# Side-chain changes in a minibinder against TadA

The target was the tRNA(Arg) A34 adenosine deaminase TadA from Rugamonas.

Target sequence: MHQQNTPASAALSTVELALLREAIELSAQARRDGRHPFAALVANELGEVVARAGNNSMPPQGDPTQHAELVAAARAAKLLTPEQLAKCTLYTSAEPCCMCSGAIYWTNIGRVVYALSEHSLLGLTGAHPENPTFSLPCREVFARGQHQVEVLGPMLEAEAAQPHAGFW

Starting binder sequence: QLPYSPAELERSREATKETLSALMAKQDELTRIENGPHPGSPRQRRAVAAQQAKVNEARDIYENKAQLYIAMRRANERAAQ

Predicted structure:
């Protein structure tokens, strides 16, 4: 049996890993602020953060569409052109749902890196009524598009799970 | 031996960060105007258009600085090969 030569996984650089860890820490901050423990950020190709968001899906301050990825992508799109966004990466503490995948696609953000998989998240949330997961993978959503979105993840799942411990 | 010194790269990186900060501040001001009183009035529409122009200009300045920094870094990387 010869060694199978897998493509170099799209391994994250030290800077990219730090950005994903920042998204995880922002998810912990969202929990400390009394919100669901999800967060995302958008960074340009220099690794500089252009937008940050925690989940804001609960009333009265927010609404159910204000997932972290959606809000972060929307903020970045007010700042940058689609051509600039195509060179940006969205880092998120959890795999984007189909709604957020659509937001990432329509803002033209070229790349998504996520930590906690939706499958692992479902194991933490169970049937919790505040998080009825959709179970439509972001890769399936992006595969239907007319332009490509690169997806990396899951990774750092143990770290990404910590803000959810005892939350659901 | 390298086309750009560490000090030159750092100045370019800092200049780019400054233009990004300026762009973000101008976008924040646009948001403030959009959320102000009398939405949709001719006066507000003119203020929004004027501030949008400032945002667009800041965005171009940011992009130019970012591309310059990236080009400098790439030139050093090529020379180091």
């Amino acid at each position: 049996m010869h060694q199978q030569n897998t493509p170099a996984s799209a391994a994250l650089s030290t800077v990219e890993l730090a950005l994903l860890r920042e998204a995880i820490e922002l998810s912990a901050q969202a929990r400390r602020d009394g919100r669901h423990p999800f967060a995302a950020l958008v960074a340009n190709e220099l690794g500089e953060v252009v937008a940050r968001a925690g989940n804001n899906s609960m009333p009265p301050q927010g609404d159910p569409t204000q997932h972290a990825e959606l809000v972060a992508a929307a903020r970045a799109a007010k700042l940058l052109t689609p051509e600039q966004l195509a060179k940006c990466t969205l880092y998120t503490s959890a795999e984007p749902c189909c709604m957020c995948s659509g937001a990432i696609y329509w803002t033209n953000i070229g790349r998504v890196v996520y930590a906690l998989s939706e499958h692992s998240l479902l194991g933490l949330t169970g049937a919790h009524p505040e998080n009825p997961t959709f179970s439509l993978p972001c890769r399936e959503v992006f595969a239907r598009g007319q332009h490509q979105v690169e997806v990396l993840g899951p990774m750092l799942e143990a770290e990404a799970a910590q803000p959810h411990a005892g939350f659901w | 031996q390298l086309p750009y010194s560490p000090a030159e790269l750092e100045r370019s990186r800092e200049a780019t960060k400054e233009t990004l900060s300026a762009l973000m501040a101008k976008q924040d001001e646009l948001t403030r105007i959009e959320n102000g009183p009398h939405p949709g009035s001719p006066r507000q529409r003119r203020a929004v258009a004027a501030q949008q122009a400032k945002v667009n200009e800041a965005r171009d300045i940011y992009e130019n600085k970012a591309q310059l920094y990236i080009a400098m870094r790439r030139a050093n990387e090529r020379a180091a090969q």

All structures and effects on binding described here were computed, and none was measured by experiment.

## Round 1

Introduced into the starting binder, Tyr62→Phe + Glu63→Arg produced a large predicted loss in binding. On binder helix 2, Tyr62 had hydrogen-bonded to target Asn44 and rested against Leu80, while Glu63 had hydrogen-bonded to target Gln84. The changes removed a hydroxyl and reversed a charge, possibly disrupting both bonds, but the variant could not be placed reliably on the target. The starting design remained the running best.

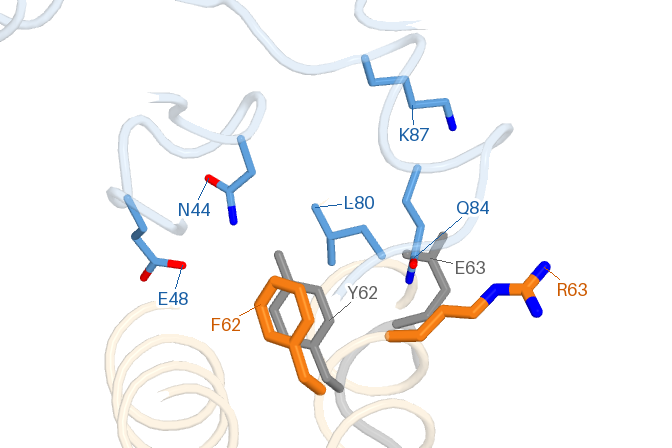
Tyr62→Phe + Glu63→Arg near target Asn44, Leu80 and Gln84, with old side chains gray, new ones orange and target residues blue. Dashes in these pictures mark polar contacts in a single prediction; the text follows the consensus of the predictions, so the two can differ.

## Round 2

The prediction for Glu10→Arg + Thr16→Val was a gain in binding, and the variant became the running best. On binder helix 1, position 10 made no lasting target contact with either side chain. Val16 lay against target Leu46, as threonine had. Exchanging a hydroxyl for a methyl group plausibly suited that nonpolar neighbor, although the two changes were not tested apart.

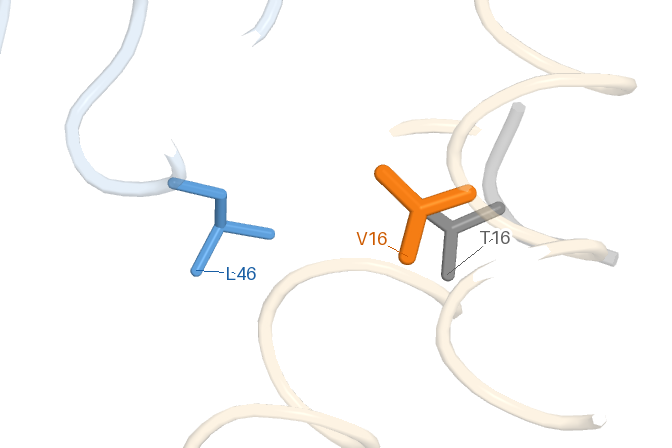
Thr16→Val beside target Leu46.

## Round 3

Gln27→Arg + Ala66→Lys was modeled as an improvement in binding, and both changes were carried forward. On binder helix 2, Ala66 had scarcely reached target Leu46. The longer lysine lay along Leu46 and Glu45 and formed a salt bridge with the latter. On helix 1, Arg27 kept glutamine's contacts with target Lys78 and Leu79 but brought a positive charge close to that of Lys78. The new salt bridge and packing may have outweighed any repulsion.

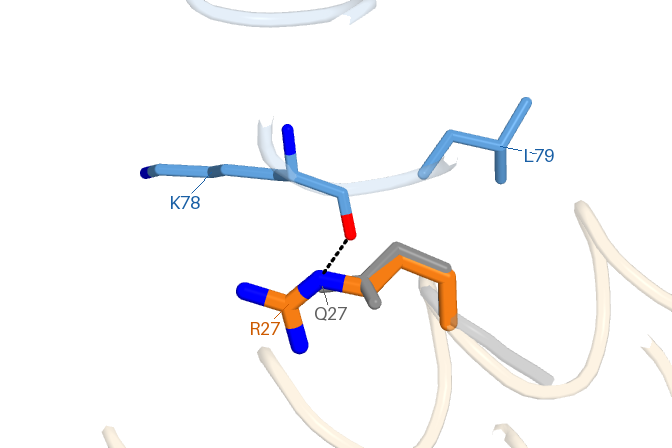
Gln27→Arg beside target Lys78 and Leu79.

## Round 4

The affinity of the Leu23→Ile + Tyr62→Phe variant was estimated to be far below that of the running best, and it was discarded. On binder helix 1, Ile23 retained leucine's contact with target Leu79. Phe62 lay against target Leu80 and Gln84 but had no hydroxyl to offer Asn44. Binder Arg59 also rearranged its contacts around target Lys78 and Gln84. The missing bond to Asn44 was a plausible cause, though isoleucine's different branching could have contributed.

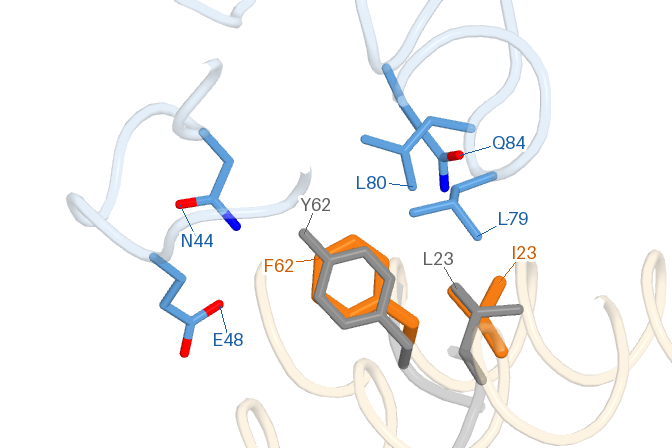
Leu23→Ile + Tyr62→Phe near target Asn44, Leu79, Leu80 and Gln84.

## Round 5

Introduced into the running best, Leu23→Phe + Arg73→Lys produced a large computed loss in binding and was dropped. Binder Leu23 had sat against target Leu79, whereas Arg73 on helix 2 had only grazed target Leu46. An aromatic ring may have fitted poorly in the leucine's place, but no dependable model of the complex emerged to show this.

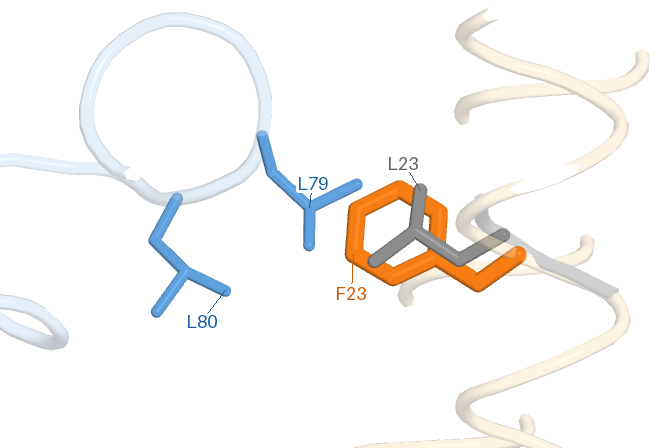
Leu23→Phe beside target Leu79 and Leu80.

## Round 6

The prediction for Val16→Leu + Tyr62→Phe was a steep loss in binding, so neither change was kept. The variant's position on the target was uncertain. Leucine added bulk where binder Val16 had met target Leu46, and phenylalanine again removed the group that bonded to target Asn44. With three different partners now tried, suspicion fell increasingly on Tyr62→Phe.

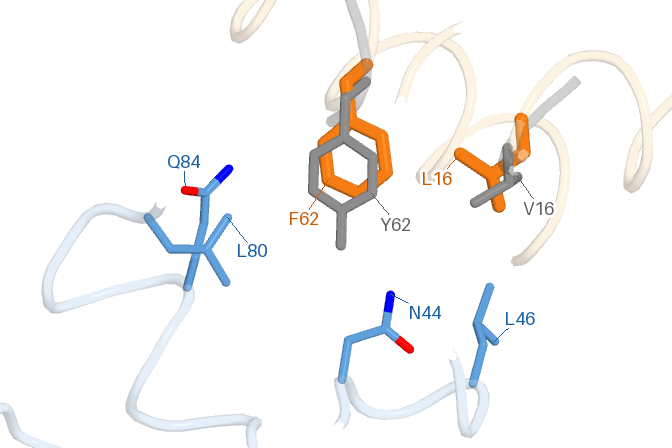
Val16→Leu + Tyr62→Phe, superimposed on the earlier design's pose, near target Asn44, Leu46 and Leu80.

## Round 7

Met24→Ile + Val48→Ile gave a predicted improvement in binding and became the running best. On binder helix 1, Ile24 touched target Leu79, as methionine had. Position 48 on helix 2 had no persistent target contact before or after. The contacts therefore did not explain the gain, although the less flexible isoleucine might have paid a smaller entropic cost than methionine to settle against Leu79.

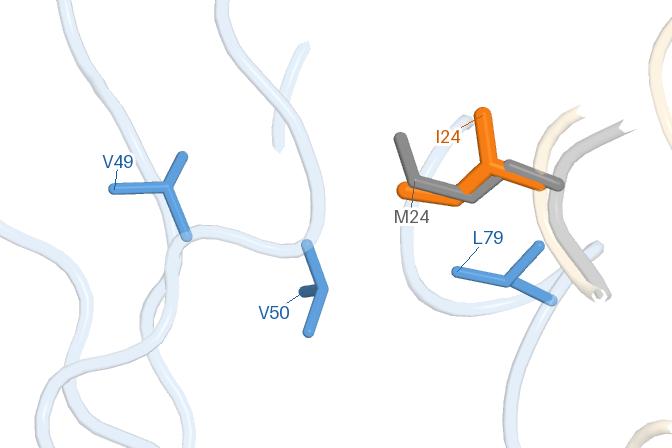
Met24→Ile near target Val49, Val50 and Leu79.

## Round 8

The Arg13→Asn + Tyr62→Phe variant was estimated to bind much more weakly than the running best and was set aside. On binder helix 1, Arg13 had lain against target Leu46, hydrogen-bonded to its backbone and formed a salt bridge with Glu48. Short, neutral asparagine was unlikely to do all of this. However, no reliable binding arrangement was found, and the loss of the Tyr62 hydroxyl might alone have been responsible.

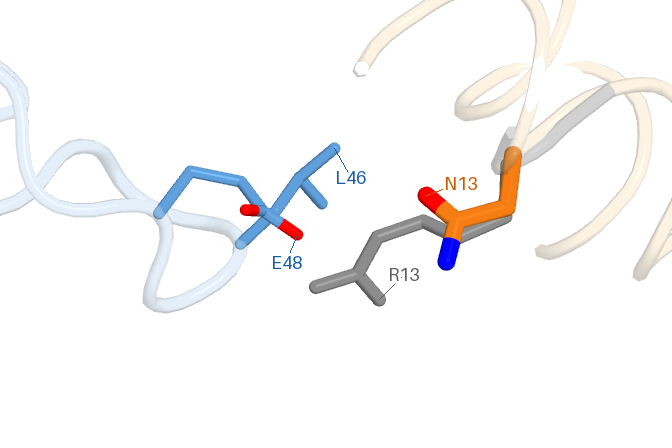
Arg13→Asn, superimposed on the earlier design's pose, near target Leu46 and Glu48.

## Round 9

Made in the running best, Leu23→Phe + Arg27→Lys caused a large predicted loss in binding and was not retained. Binder Phe23 still met target Leu79, and Lys27 kept its neighbors while adding a hydrogen bond to the backbone of target Lys78. On helix 2, however, Arg59 and Glu63 lost their packing against target Gln84, and Tyr62 lost that against Leu80. The bulkier ring may have disturbed the seating of the neighboring helix, which would also fit round 5.

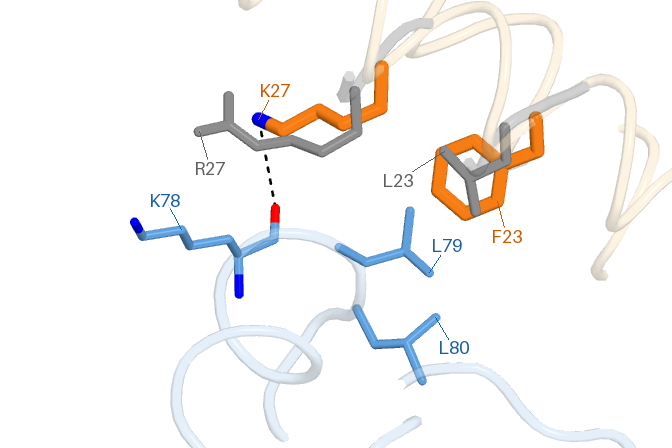
Leu23→Phe + Arg27→Lys near target Lys78, Leu79 and Leu80.

## Round 10

For Arg13→Lys + Arg59→Tyr, the computed result was a large loss in binding, and the running best stood. Binder Lys13 kept the positive charge but only brushed target Leu46 and Glu48, suggesting that arginine's reach and guanidinium group mattered. On helix 2, Tyr59 hydrogen-bonded to target Gln84 but gave up arginine's bond to the Leu79 backbone. Binder Tyr62, Glu63 and Ile70 also lost packing contacts.

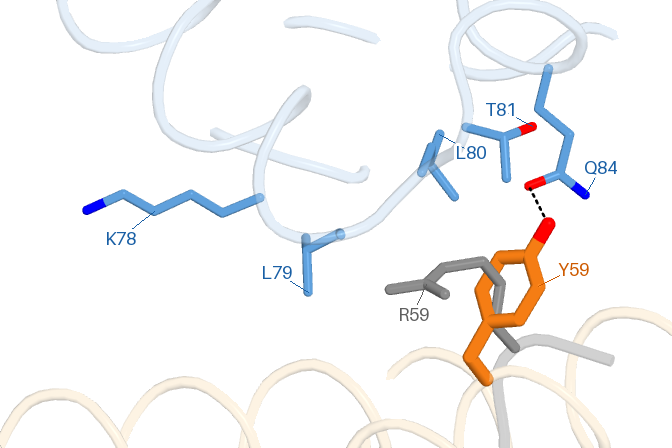
Arg59→Tyr near target Leu79, Leu80 and Gln84.

## Round 11

Ile24→Trp + Glu63→Asn was modeled as a severe impairment of binding and was rejected. Binder Trp24 kept the contact with target Leu79 and also reached Val50, hydrogen-bonding to its backbone. Asn63 preserved the hydrogen bond to target Gln84 but no longer packed against it. The contacts gave no clear reason for so large a loss. Either the bulk of tryptophan or the shorter, uncharged asparagine could have carried the cost.

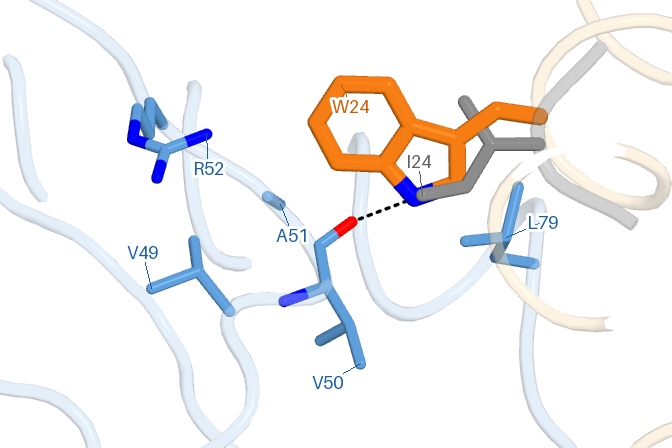
Ile24→Trp near target Val49, Val50 and Leu79.

## Round 12

The estimated affinity of the Arg13→Phe + Arg59→Gln variant was far lower than that of the running best, which stayed in place. Both binder arginines had donated hydrogen bonds to the target backbone, Arg13 at Leu46 and Arg59 at Leu79. A phenylalanine side chain cannot donate such a bond, and glutamine has less reach. Both anchors may have been lost, though the modeled complex was too uncertain to tell.

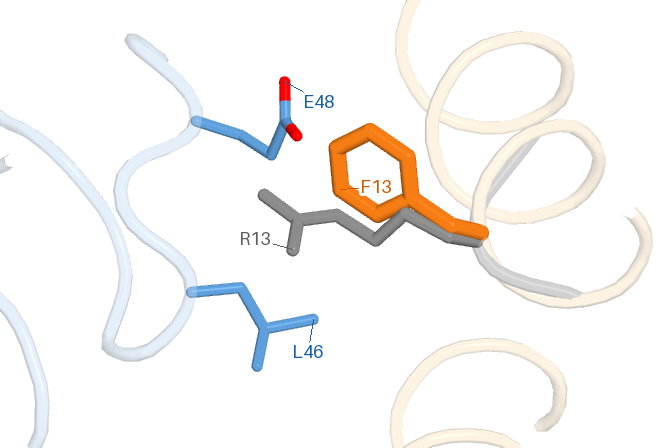
Arg13→Phe, superimposed on the earlier design's pose, near target Leu46 and Glu48.

## Round 13

Introduced into the running best, Leu23→Ile + Tyr62→Gln sharply reduced predicted binding and was discarded. Binder Ile23 stayed against target Leu79, but Gln62 made no bond to target Asn44 and only skimmed Leu80 and Gln84. The binder shifted, and its Arg13 lost the salt bridge with target Glu48. Polarity alone seemed no substitute for tyrosine, whose ring both packs and holds the hydroxyl out, although Ile23 may have shared the blame.

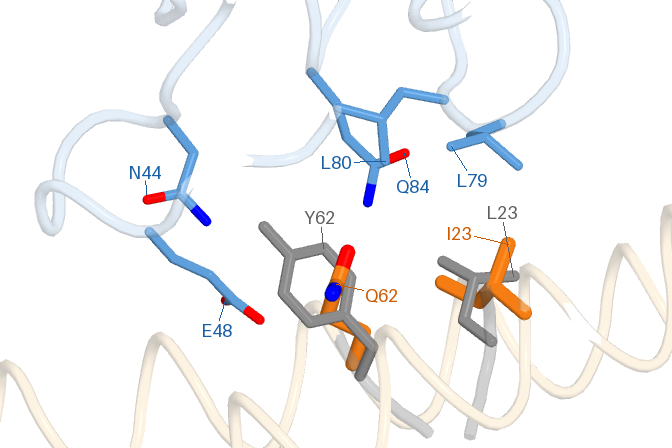
Leu23→Ile + Tyr62→Gln near target Asn44, Leu79, Leu80 and Gln84.

## Round 14

The prediction for Arg13→Phe + Glu63→Ala was a large loss in binding, and neither change was adopted. Binder Phe13 rested on target Leu46 and Glu48 without arginine's hydrogen bond or salt bridge, and binder Lys17 lost its contact with Glu48. Ala63 hardly reached target Gln84. The loss of polar interactions on both helices offered a likely explanation.

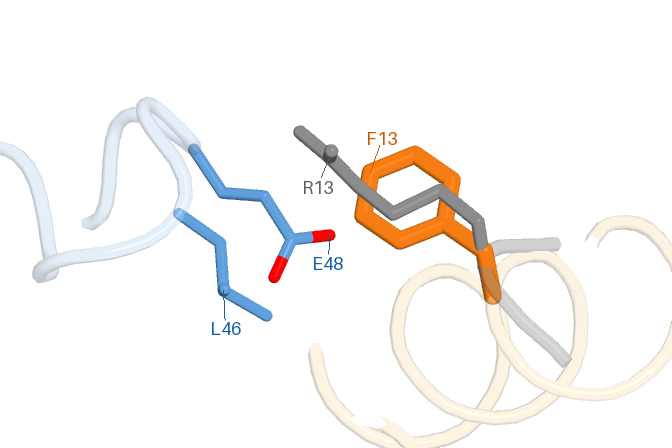
Arg13→Phe beside target Leu46 and Glu48.

## Round 15

The affinity of the Arg27→Gln + Lys66→Ala variant was estimated to be much lower than that of the running best, so this reversal of round 3 was not kept. Binder Gln27 still met target Lys78 and Leu79, now without a like charge beside Lys78. Ala66 lost the salt bridge to target Glu45 and most of the contact with Leu46. This again suggested that Lys66 was the valuable member of the pair, though the two positions were only ever changed together.

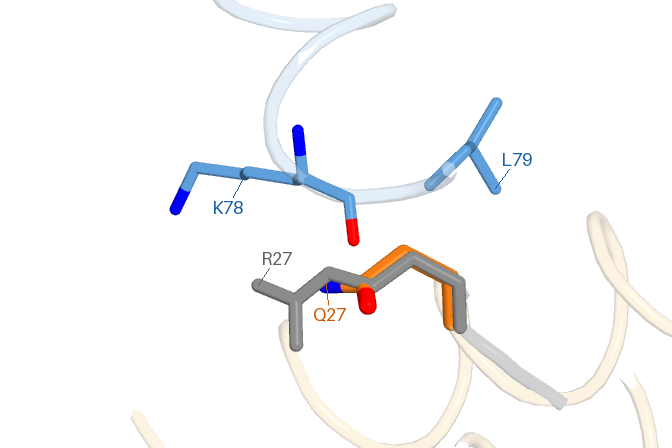
Arg27→Gln beside target Lys78 and Leu79.

## The final design and the target's preferences

The best design overall came from round 7 and carried Glu10→Arg + Thr16→Val + Met24→Ile + Gln27→Arg + Val48→Ile + Ala66→Lys. It was predicted to bind far better than the starting design, and its interface was modeled with confidence.

Final binder sequence: QLPYSPAELRRSREAVKETLSALIAKRDELTRIENGPHPGSPRQRRAIAAQQAKVNEARDIYENKKQLYIAMRRANERAAQ

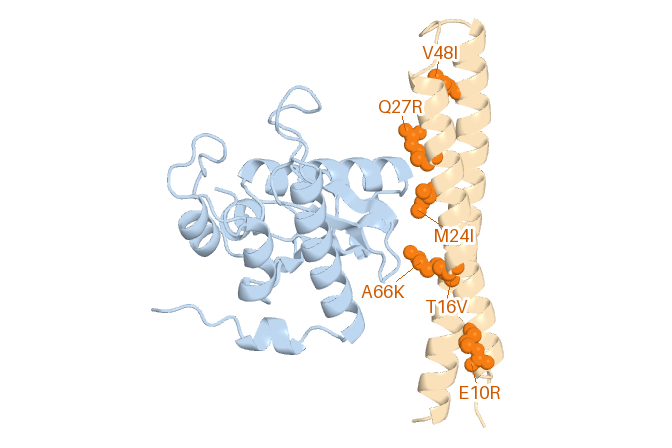
The final complex, with the target pale blue, the binder pale orange and side chains that differ from the start as orange spheres.

The predictions favored medium-sized aliphatic side chains on binder helix 1: Val16 against target Leu46, Leu20 against target Val50, and Leu23 and Ile24 against target Leu79. On helix 2, Tyr69 and Ile70 added further cover for target Leu46.

Around this nonpolar patch, they favored polar side chains long enough to reach their partners. Binder Arg13 engaged target Glu48 and the Leu46 backbone, and binder Lys66 paired with target Glu45. Binder Arg59, Tyr62 and Glu63 hydrogen-bonded to the target's Leu79 backbone, Asn44 and Gln84, respectively. Binder Arg27 was tolerated despite lying near target Lys78.

Because every change came in a pair, preferences at single positions remained inferences. Within that limit, the predictions favored keeping binder Arg13, Leu23, Arg59, Glu63, Lys66 and the repeatedly tested Tyr62, and avoiding aromatic bulk at positions 23 and 24. They also argued against seemingly conservative changes that gave up a polar contact, such as Tyr62→Phe and Arg13→Lys.